The target is a NUDIX domain-containing protein from a Candidatus Aenigmatarchaeota archaeon. Its binding site is a largely hydrophobic face of strands bordered by helix.

Target sequence: MQKIFVAFHSIIEKDGKILVLKRSSKDPFSADCWDLPGGVMNFGEEVVAALKREVKEECGLEIETLSPMDVSTRIDNEEQYVAVTFICEYKSGTVKLSKDHSEFKWVDAKKVPDLEDLNWVLEKAIYPYIEFTSI

The starting design is an 81-residue minibinder: DLKKKIAKYLSRSMQDRILAFINFGEGNEELEKIAQELGEQYLKEFFKKMPKALLDLFGIDLDKIDEIPEEKFEEFFKALQ

Modelled complex:
């Protein structure tokens, strides 16, 4: 049975760096991979609300959305994941991880490709992000 | 001829990303609405970065970026396809 999931992810900008999170070693699919804050949209949820909810749940931050920036699709076992990535601005808070992530870094975006093991969303989004911000 | 002018200012990669935004909801009514909203938001931010020559070609006025008629987005999308 075919299913489509829409997920929203945030490239959160603060002081010239972006936030990346390391997925828990207990994650069934992408354990210990670097990722962006984000997740699947709930039924009936608006886009901006979903983005803010996921960021708050996963890393405890308040953000402002600036622009959608990338969309990528992956199909596994008759499930289609559509990942939309937004550029967001840090507003307030100190990073406080949920149990879903073990580490975080504020990193220069151009150095993200140098990180070991990127989750597919981050891997797909980082190059368009670098291009978009270099115009 | 219009496609050639667009290609002068937009890489293949940029064109493909624009097309991805307008197409990801095709065939699903709820996703089509989301894709339309996000595609318009993306294009507005993208237009802010484009050279004046390209904007003039489509009659896009950045001073009225929030008032751009849906017709202008459709013209741009058509030129990419």
């Amino acid at each position: 049975m075919q299913k489509i999931f829409v997920a929203f992810h945030s490239i959160i900008e603060k002081d010239g760096k972006i936030l990346v999170l390391k997925r828990s070693s207990k994650d069934p699919f992408s354990a210990d991979c670097w990722d962006l804050p984000g997740g699947v949209m709930n039924f009936g949820e608006e886009v901006v609300a979903a983005l803010k909810r996921e960021v708050k749940e996963e890393c405890g931050l308040e953000i402002e959305t600036l622009s959608p920036m990338d969309v990528s699709t992956r199909i596994d076992n008759e499930e289609q994941y559509v990942a939309v990535t937004f550029i967001c601005e840090y507003k307030s808070g100190t990073v406080k991880l949920s149990k879903d992530h073990s580490e975080f870094k504020w990193v220069d975006a151009k150095k993200v490709p140098d990180l070991e093991d990127l989750n597919w969303v981050l891997e797909k989004a980082i190059y368009p992000y670098i291009e978009f911000t270099s115009i | 001829d219009l496609k050639k002018k667009i290609a002068k200012y937009l890489s293949r990669s940029m064109q493909d990303r624009i097309l991805a935004f307008i197409n990801f909801g095709e065939g699903n009514e709820e996703l089509e609405k989301i894709a339309q909203e996000l595609g318009e938001q993306y294009l507005k931010e993208f237009f802010k970065k484009m050279p004046k020559a390209l904007l003039d070609l489509f009659g896009i006025d950045l001073d009225k970026i929030d008032e751009i008629p849906e017709e202008k987005f459709e013209e741009f999308f058509k030129a990419l396809q």

Binder helices 2 and 3 cover target strand residues including Ile4, Val6, Ser67 through Val71, Val82 and Val84, and reach target Glu131, Phe132 and Ile135. All structures and binding effects here come from computation, not measurement. Each mutant is made from the running best binder and compared with it.

Problem: How does predicted binding shift, if at all, with L31D+E45L?

Solution: It shifts far downward, and no reliable complex emerges. In helix 3, binder Leu31 packs against target Ile4 and Val6, and binder Glu45 against target Ser67. Aspartate plausibly suits that greasy first patch poorly, though either mutation could be responsible.

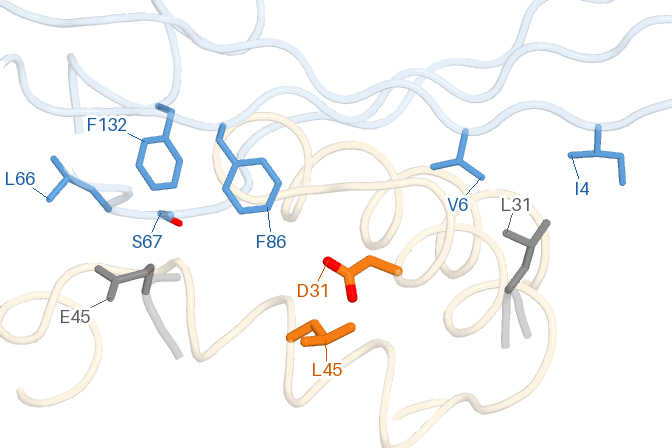
L31D+E45L overlaid on the earlier pose near target Ile4, Val6 and Ser67, with old side chains gray, new ones orange and target residues blue. Here and below, any dashes link polar atoms that lie close in one sampled model; the text follows the consensus of the predictions, so the two can differ.

Problem: Is predicted binding diminished in the A20R+E45D mutant?

Solution: Yes, diminished. In helix 2, binder Ala20 only grazes target Val71, whereas arginine hydrogen-bonds to its backbone and forms a salt bridge with target Asp70. Binder Asp45 adds a hydrogen bond to target Ser67. These polar gains may not repay the cost of shedding water.

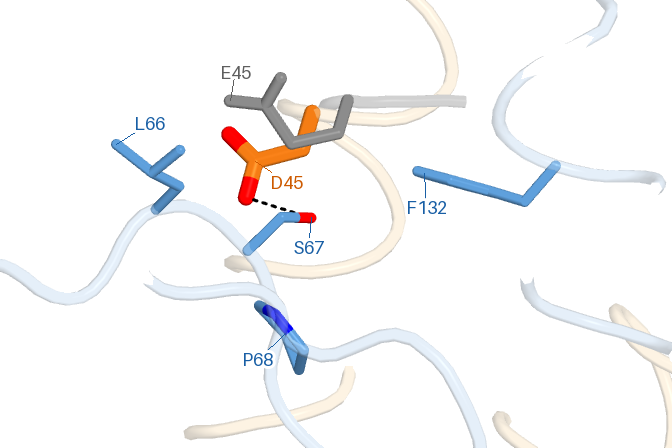
E45D beside target Ser67 and Pro68.

Problem: Is the binder predicted to bind better with F24I+L38M?

Solution: No, far worse, with no dependable placement. Binder Phe24 in helix 2 covers target Val71 and Val82, and binder Leu38 in helix 3 meets target Val84. Both replacements are hydrophobic, so shape probably matters here too.

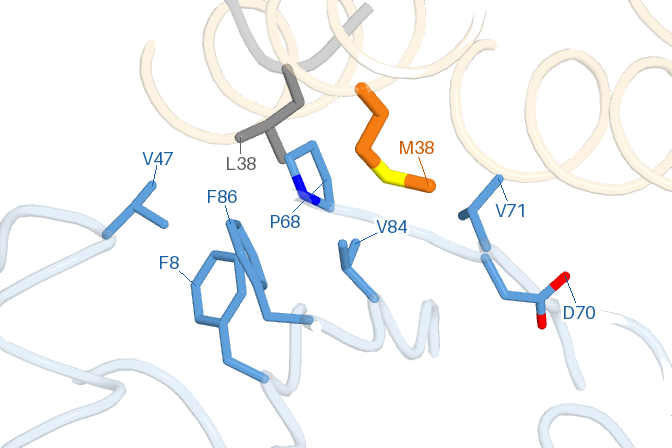
L38M overlaid on the earlier pose near target Val84 and Phe86.

Problem: Which way, if any, does R17K+F21V move predicted binding?

Solution: Sharply downward, leaving the binding mode uncertain. In helix 2, binder Arg17 touches target Pro128 and pairs with Glu131, while binder Phe21 spans target Pro68 through Val71. Lysine keeps the charge with less reach, and valine is probably too small to replace the ring.

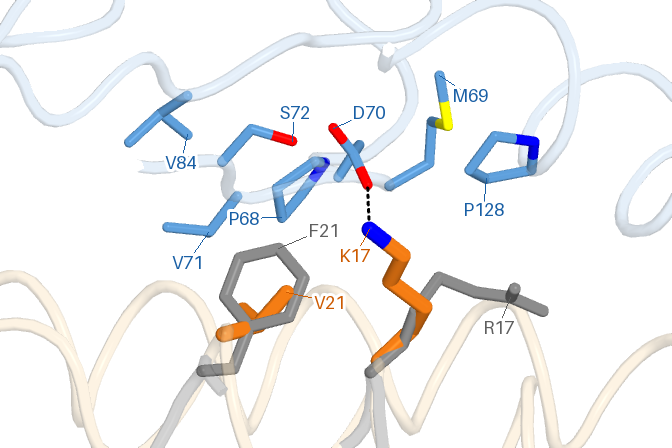
R17K+F21V near target Pro68, Asp70, Val71 and Pro128.

Problem: Does E45A+F46L diminish predicted binding?

Solution: No; it is enhanced, and this mutant becomes the running best. Binder position 45 trades target Ser67 for Phe132. Binder Leu46 also packs against that ring, where Phe46 had no consistent contact. Together they seem to give it a nonpolar seat on helix 3.

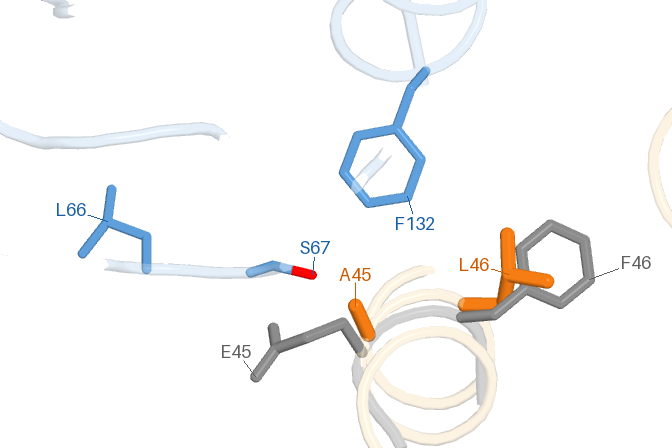
E45A+F46L near target Ser67 and Phe132.

Problem: Does Y42N+K49R make for better predicted binding?

Solution: No, worse. In helix 3, binder Tyr42 packs against target Pro68, Met69 and Phe132; asparagine offers only a hydrogen bond to the Pro68 backbone. Binder Arg49 keeps lysine's contacts and adds a bond to the target Thr133 backbone. The lost aromatic packing probably outweighs both additions.

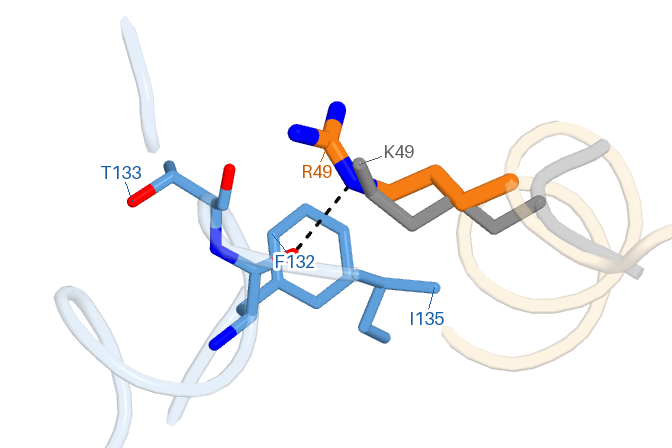
K49R beside target Phe132, Thr133 and Ile135.

Problem: How does modelled binding shift with F21M+F24L?

Solution: It shifts downward. Binder Met21 still spans target Pro68 through Val71, but binder Leu24 no longer reaches target Val84, and binder Arg17 loses a salt bridge with target Asp70. Flat rings may cover these strands more fully.

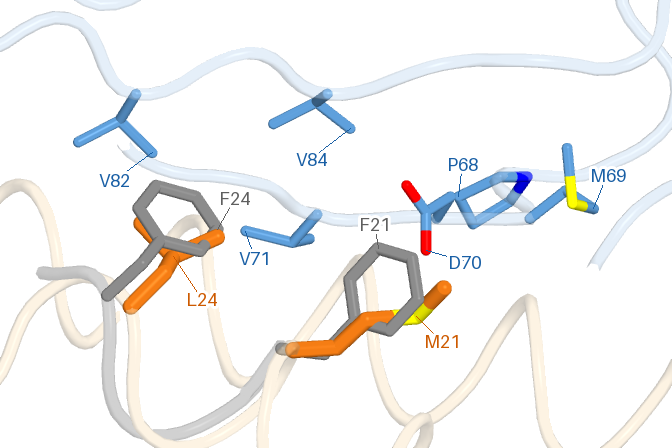
F21M+F24L near target Pro68, Val71, Val82 and Val84.

Problem: Is binding expected to be diminished with I34L+F73Y?

Solution: No; the prediction improves, and both mutations carry forward. In helix 3, binder Ile34 brushes target Val47, while leucine also brushes Val6 and Phe8. Binder position 73, in helix 5, makes no lasting target contact either way, and binder Phe24 loses target Val84. These contacts hardly explain the gain.

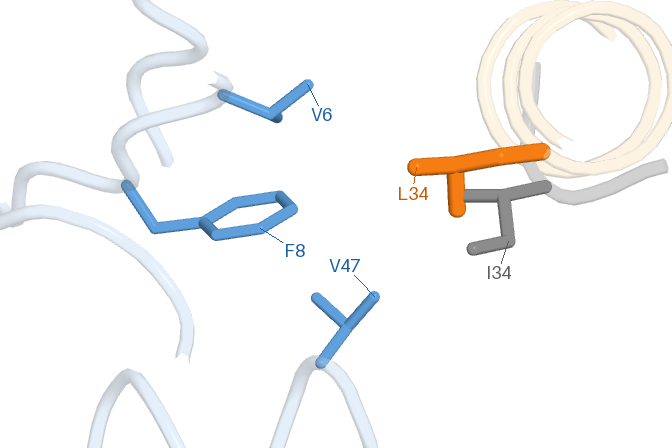
I34L near target Val6, Phe8 and Val47.

Problem: Is the binder predicted to hold the target better with L31D+K49Y?

Solution: No, far worse, and it finds no convincing position. Aspartate again replaces binder Leu31 beside target Ile4. Tyrosine replaces binder Lys49, which packs against target Phe132 and Ile135 and hydrogen-bonds to the Phe132 backbone. Both L31D mutants collapse, which casts suspicion on that charge without isolating it.

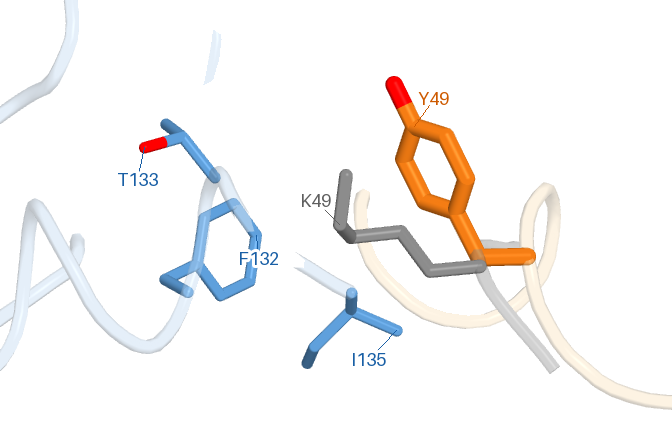
K49Y near target Phe132 and Ile135.

Problem: What shift in binding, if any, is predicted for S13R+F24L?

Solution: A downward one. In helix 2, binder Arg13 replaces serine's hydrogen bond to target Glu131 with a salt bridge. Binder Leu24 keeps target Val82 but loses Val71, while binder Leu38 gains target Pro68. Thinner coverage at position 24 is a plausible cause.

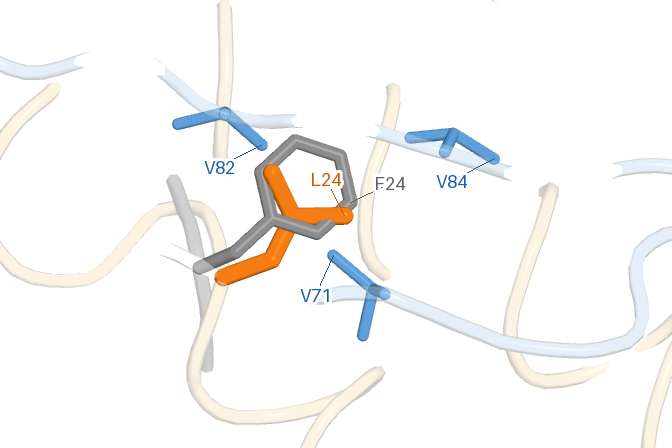
F24L near target Val71, Val82 and Val84.

Problem: Is computed binding diminished in the L10M+L62E mutant?

Solution: No; it is enhanced, making this the running best. Both positions lie in binder loops and have no steady target contact before or after. An effect on the binder's own fold is possible, but the interface offers no explanation.

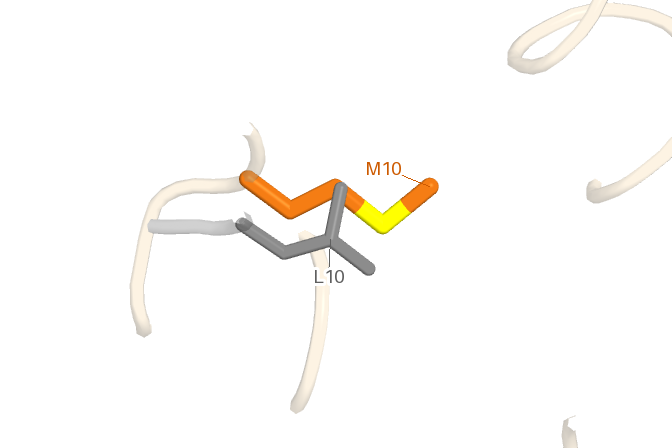
L10M, with no target residue close enough to draw.

Problem: Is the binder expected to bind better with S13Y+K49V?

Solution: No, far worse. Binder Tyr13 packs against target Glu131 instead of hydrogen-bonding to it. Binder Val49 still touches target Phe132 and Ile135 but has no side-chain donor for the backbone bond. Binder Met14 also loses target Glu131 and Ile135, suggesting that this whole edge loosens.

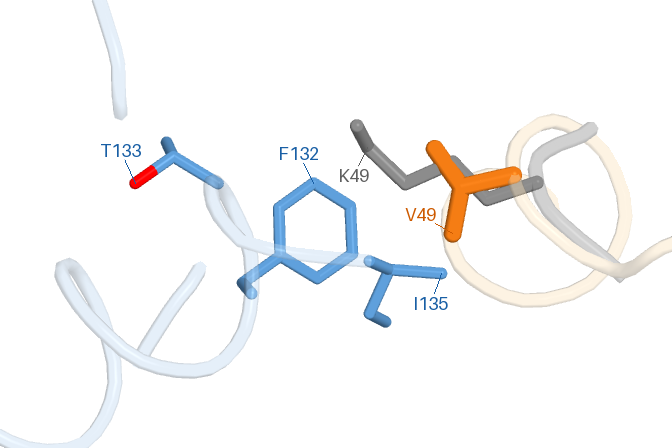
K49V beside target Phe132 and Ile135.

Problem: How does predicted binding shift with L46F+Y73F?

Solution: It shifts far downward. Binder Phe46 touches target Phe132 as leucine does, but binder Ala45 loses that contact, perhaps because the bulkier neighbor changes the fit. Binder position 73 still lacks a steady target contact, yet may contribute indirectly.

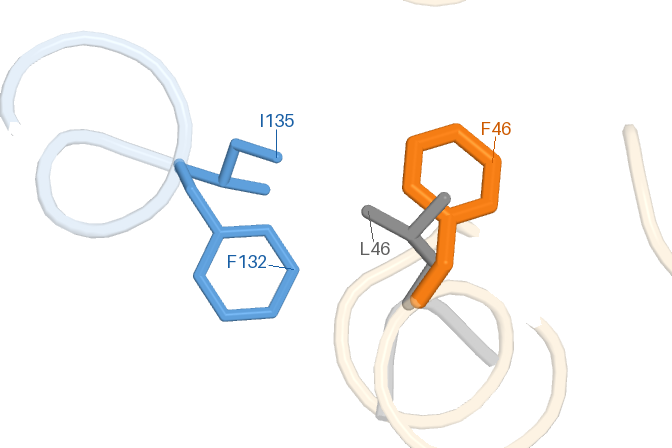
L46F near target Phe132 and Ile135.

Problem: Does L31Y+A45Y diminish predicted binding?

Solution: Yes, greatly. Binder Tyr31 touches target Val6 as well as Ile4, and binder Leu38 gains target Pro68. However, binder Tyr45 meets target Ser67 instead of Phe132, binder Met14 loses target Glu131, and binder Arg17 stops packing against target Asp70. The added bulk may unsettle the helices.

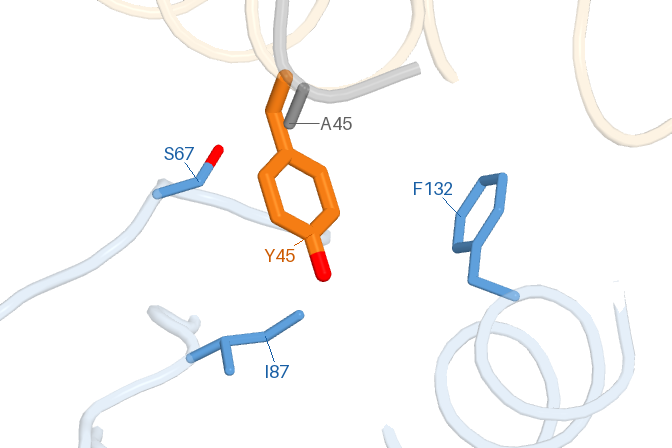
A45Y near target Ser67 and Phe132.

Problem: Is predicted binding better with A45E+L46F?

Solution: No, far worse. Binder Glu45 leaves target Phe132 for Ser67, although binder Phe46 keeps touching Phe132. Restoring both starting residues confirms that the pair matters in these models, without separating their contributions.

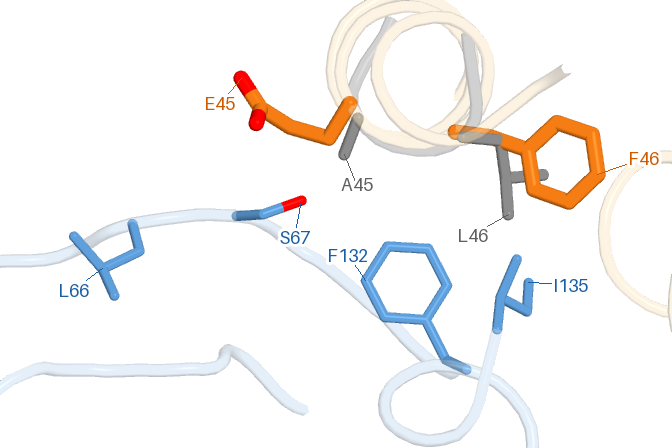
A45E+L46F near target Ser67, Phe132 and Ile135.

Problem: Does modelled binding shift with M14F+L46F?

Solution: It shifts downward. In helix 2, binder Met14 packs against target Glu131 and Ile135, whereas phenylalanine finds no stable partner. Binder position 46 moves from target Phe132 to Ile135. Binder Ser11 loses its hydrogen bond to target Glu131, and binder Arg17 its packing against target Asp70. These rigid rings may fit less well than the residues they replace.

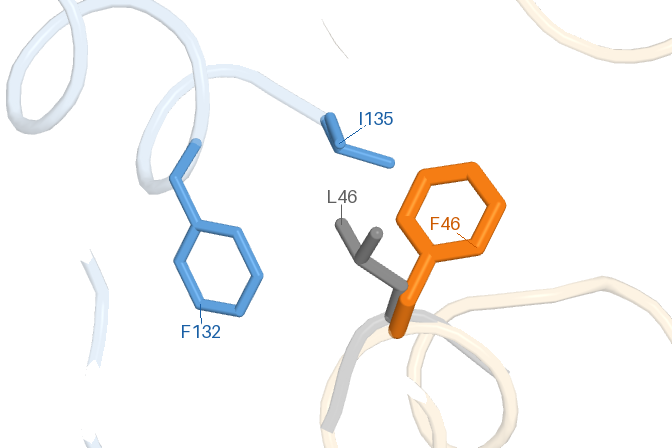
L46F beside target Phe132 and Ile135.

The best design overall carries L10M+I34L+E45A+F46L+L62E+F73Y. It has a confidently modelled interface and is predicted to bind far better than the start.

Final sequence: DLKKKIAKYMSRSMQDRILAFINFGEGNEELEKLAQELGEQYLKALFKKMPKALLDLFGIDEDKIDEIPEEKYEEFFKALQ

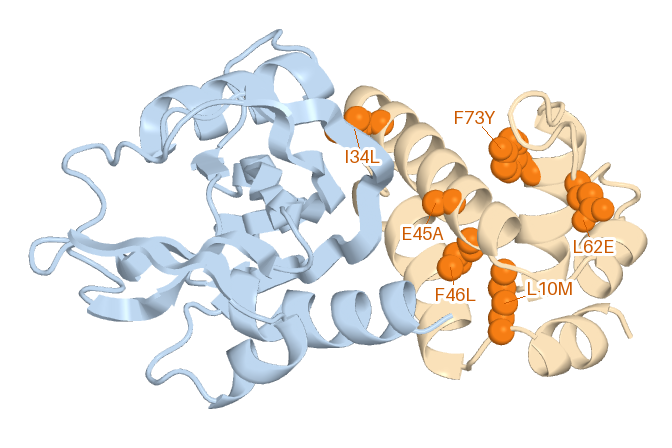
The final complex, with the target pale blue, the binder pale orange and side chains that differ from the start as orange spheres.

The predictions favor hydrophobic cover for the target's strands: binder Phe21 over target Pro68 through Val71, binder Phe24 over the nearby valines, and binder leucines at 31 and 38. Around target Phe132, they favor aromatic Tyr42, small Ala45, aliphatic Leu46 and hydrogen-bonding Lys49 on the binder. Target Glu131 is served by binder Ser11, Ser13, flexible Met14 and Arg17, which also pairs with target Asp70.

Because mutations come in pairs, single-position lessons remain inferences. The predictions disfavor giving up the rings at binder positions 21, 24 and 42, placing an acid at 31, putting charge or bulk at 45, restoring phenylalanine at 46, and accepting extra polar contacts at the expense of packing.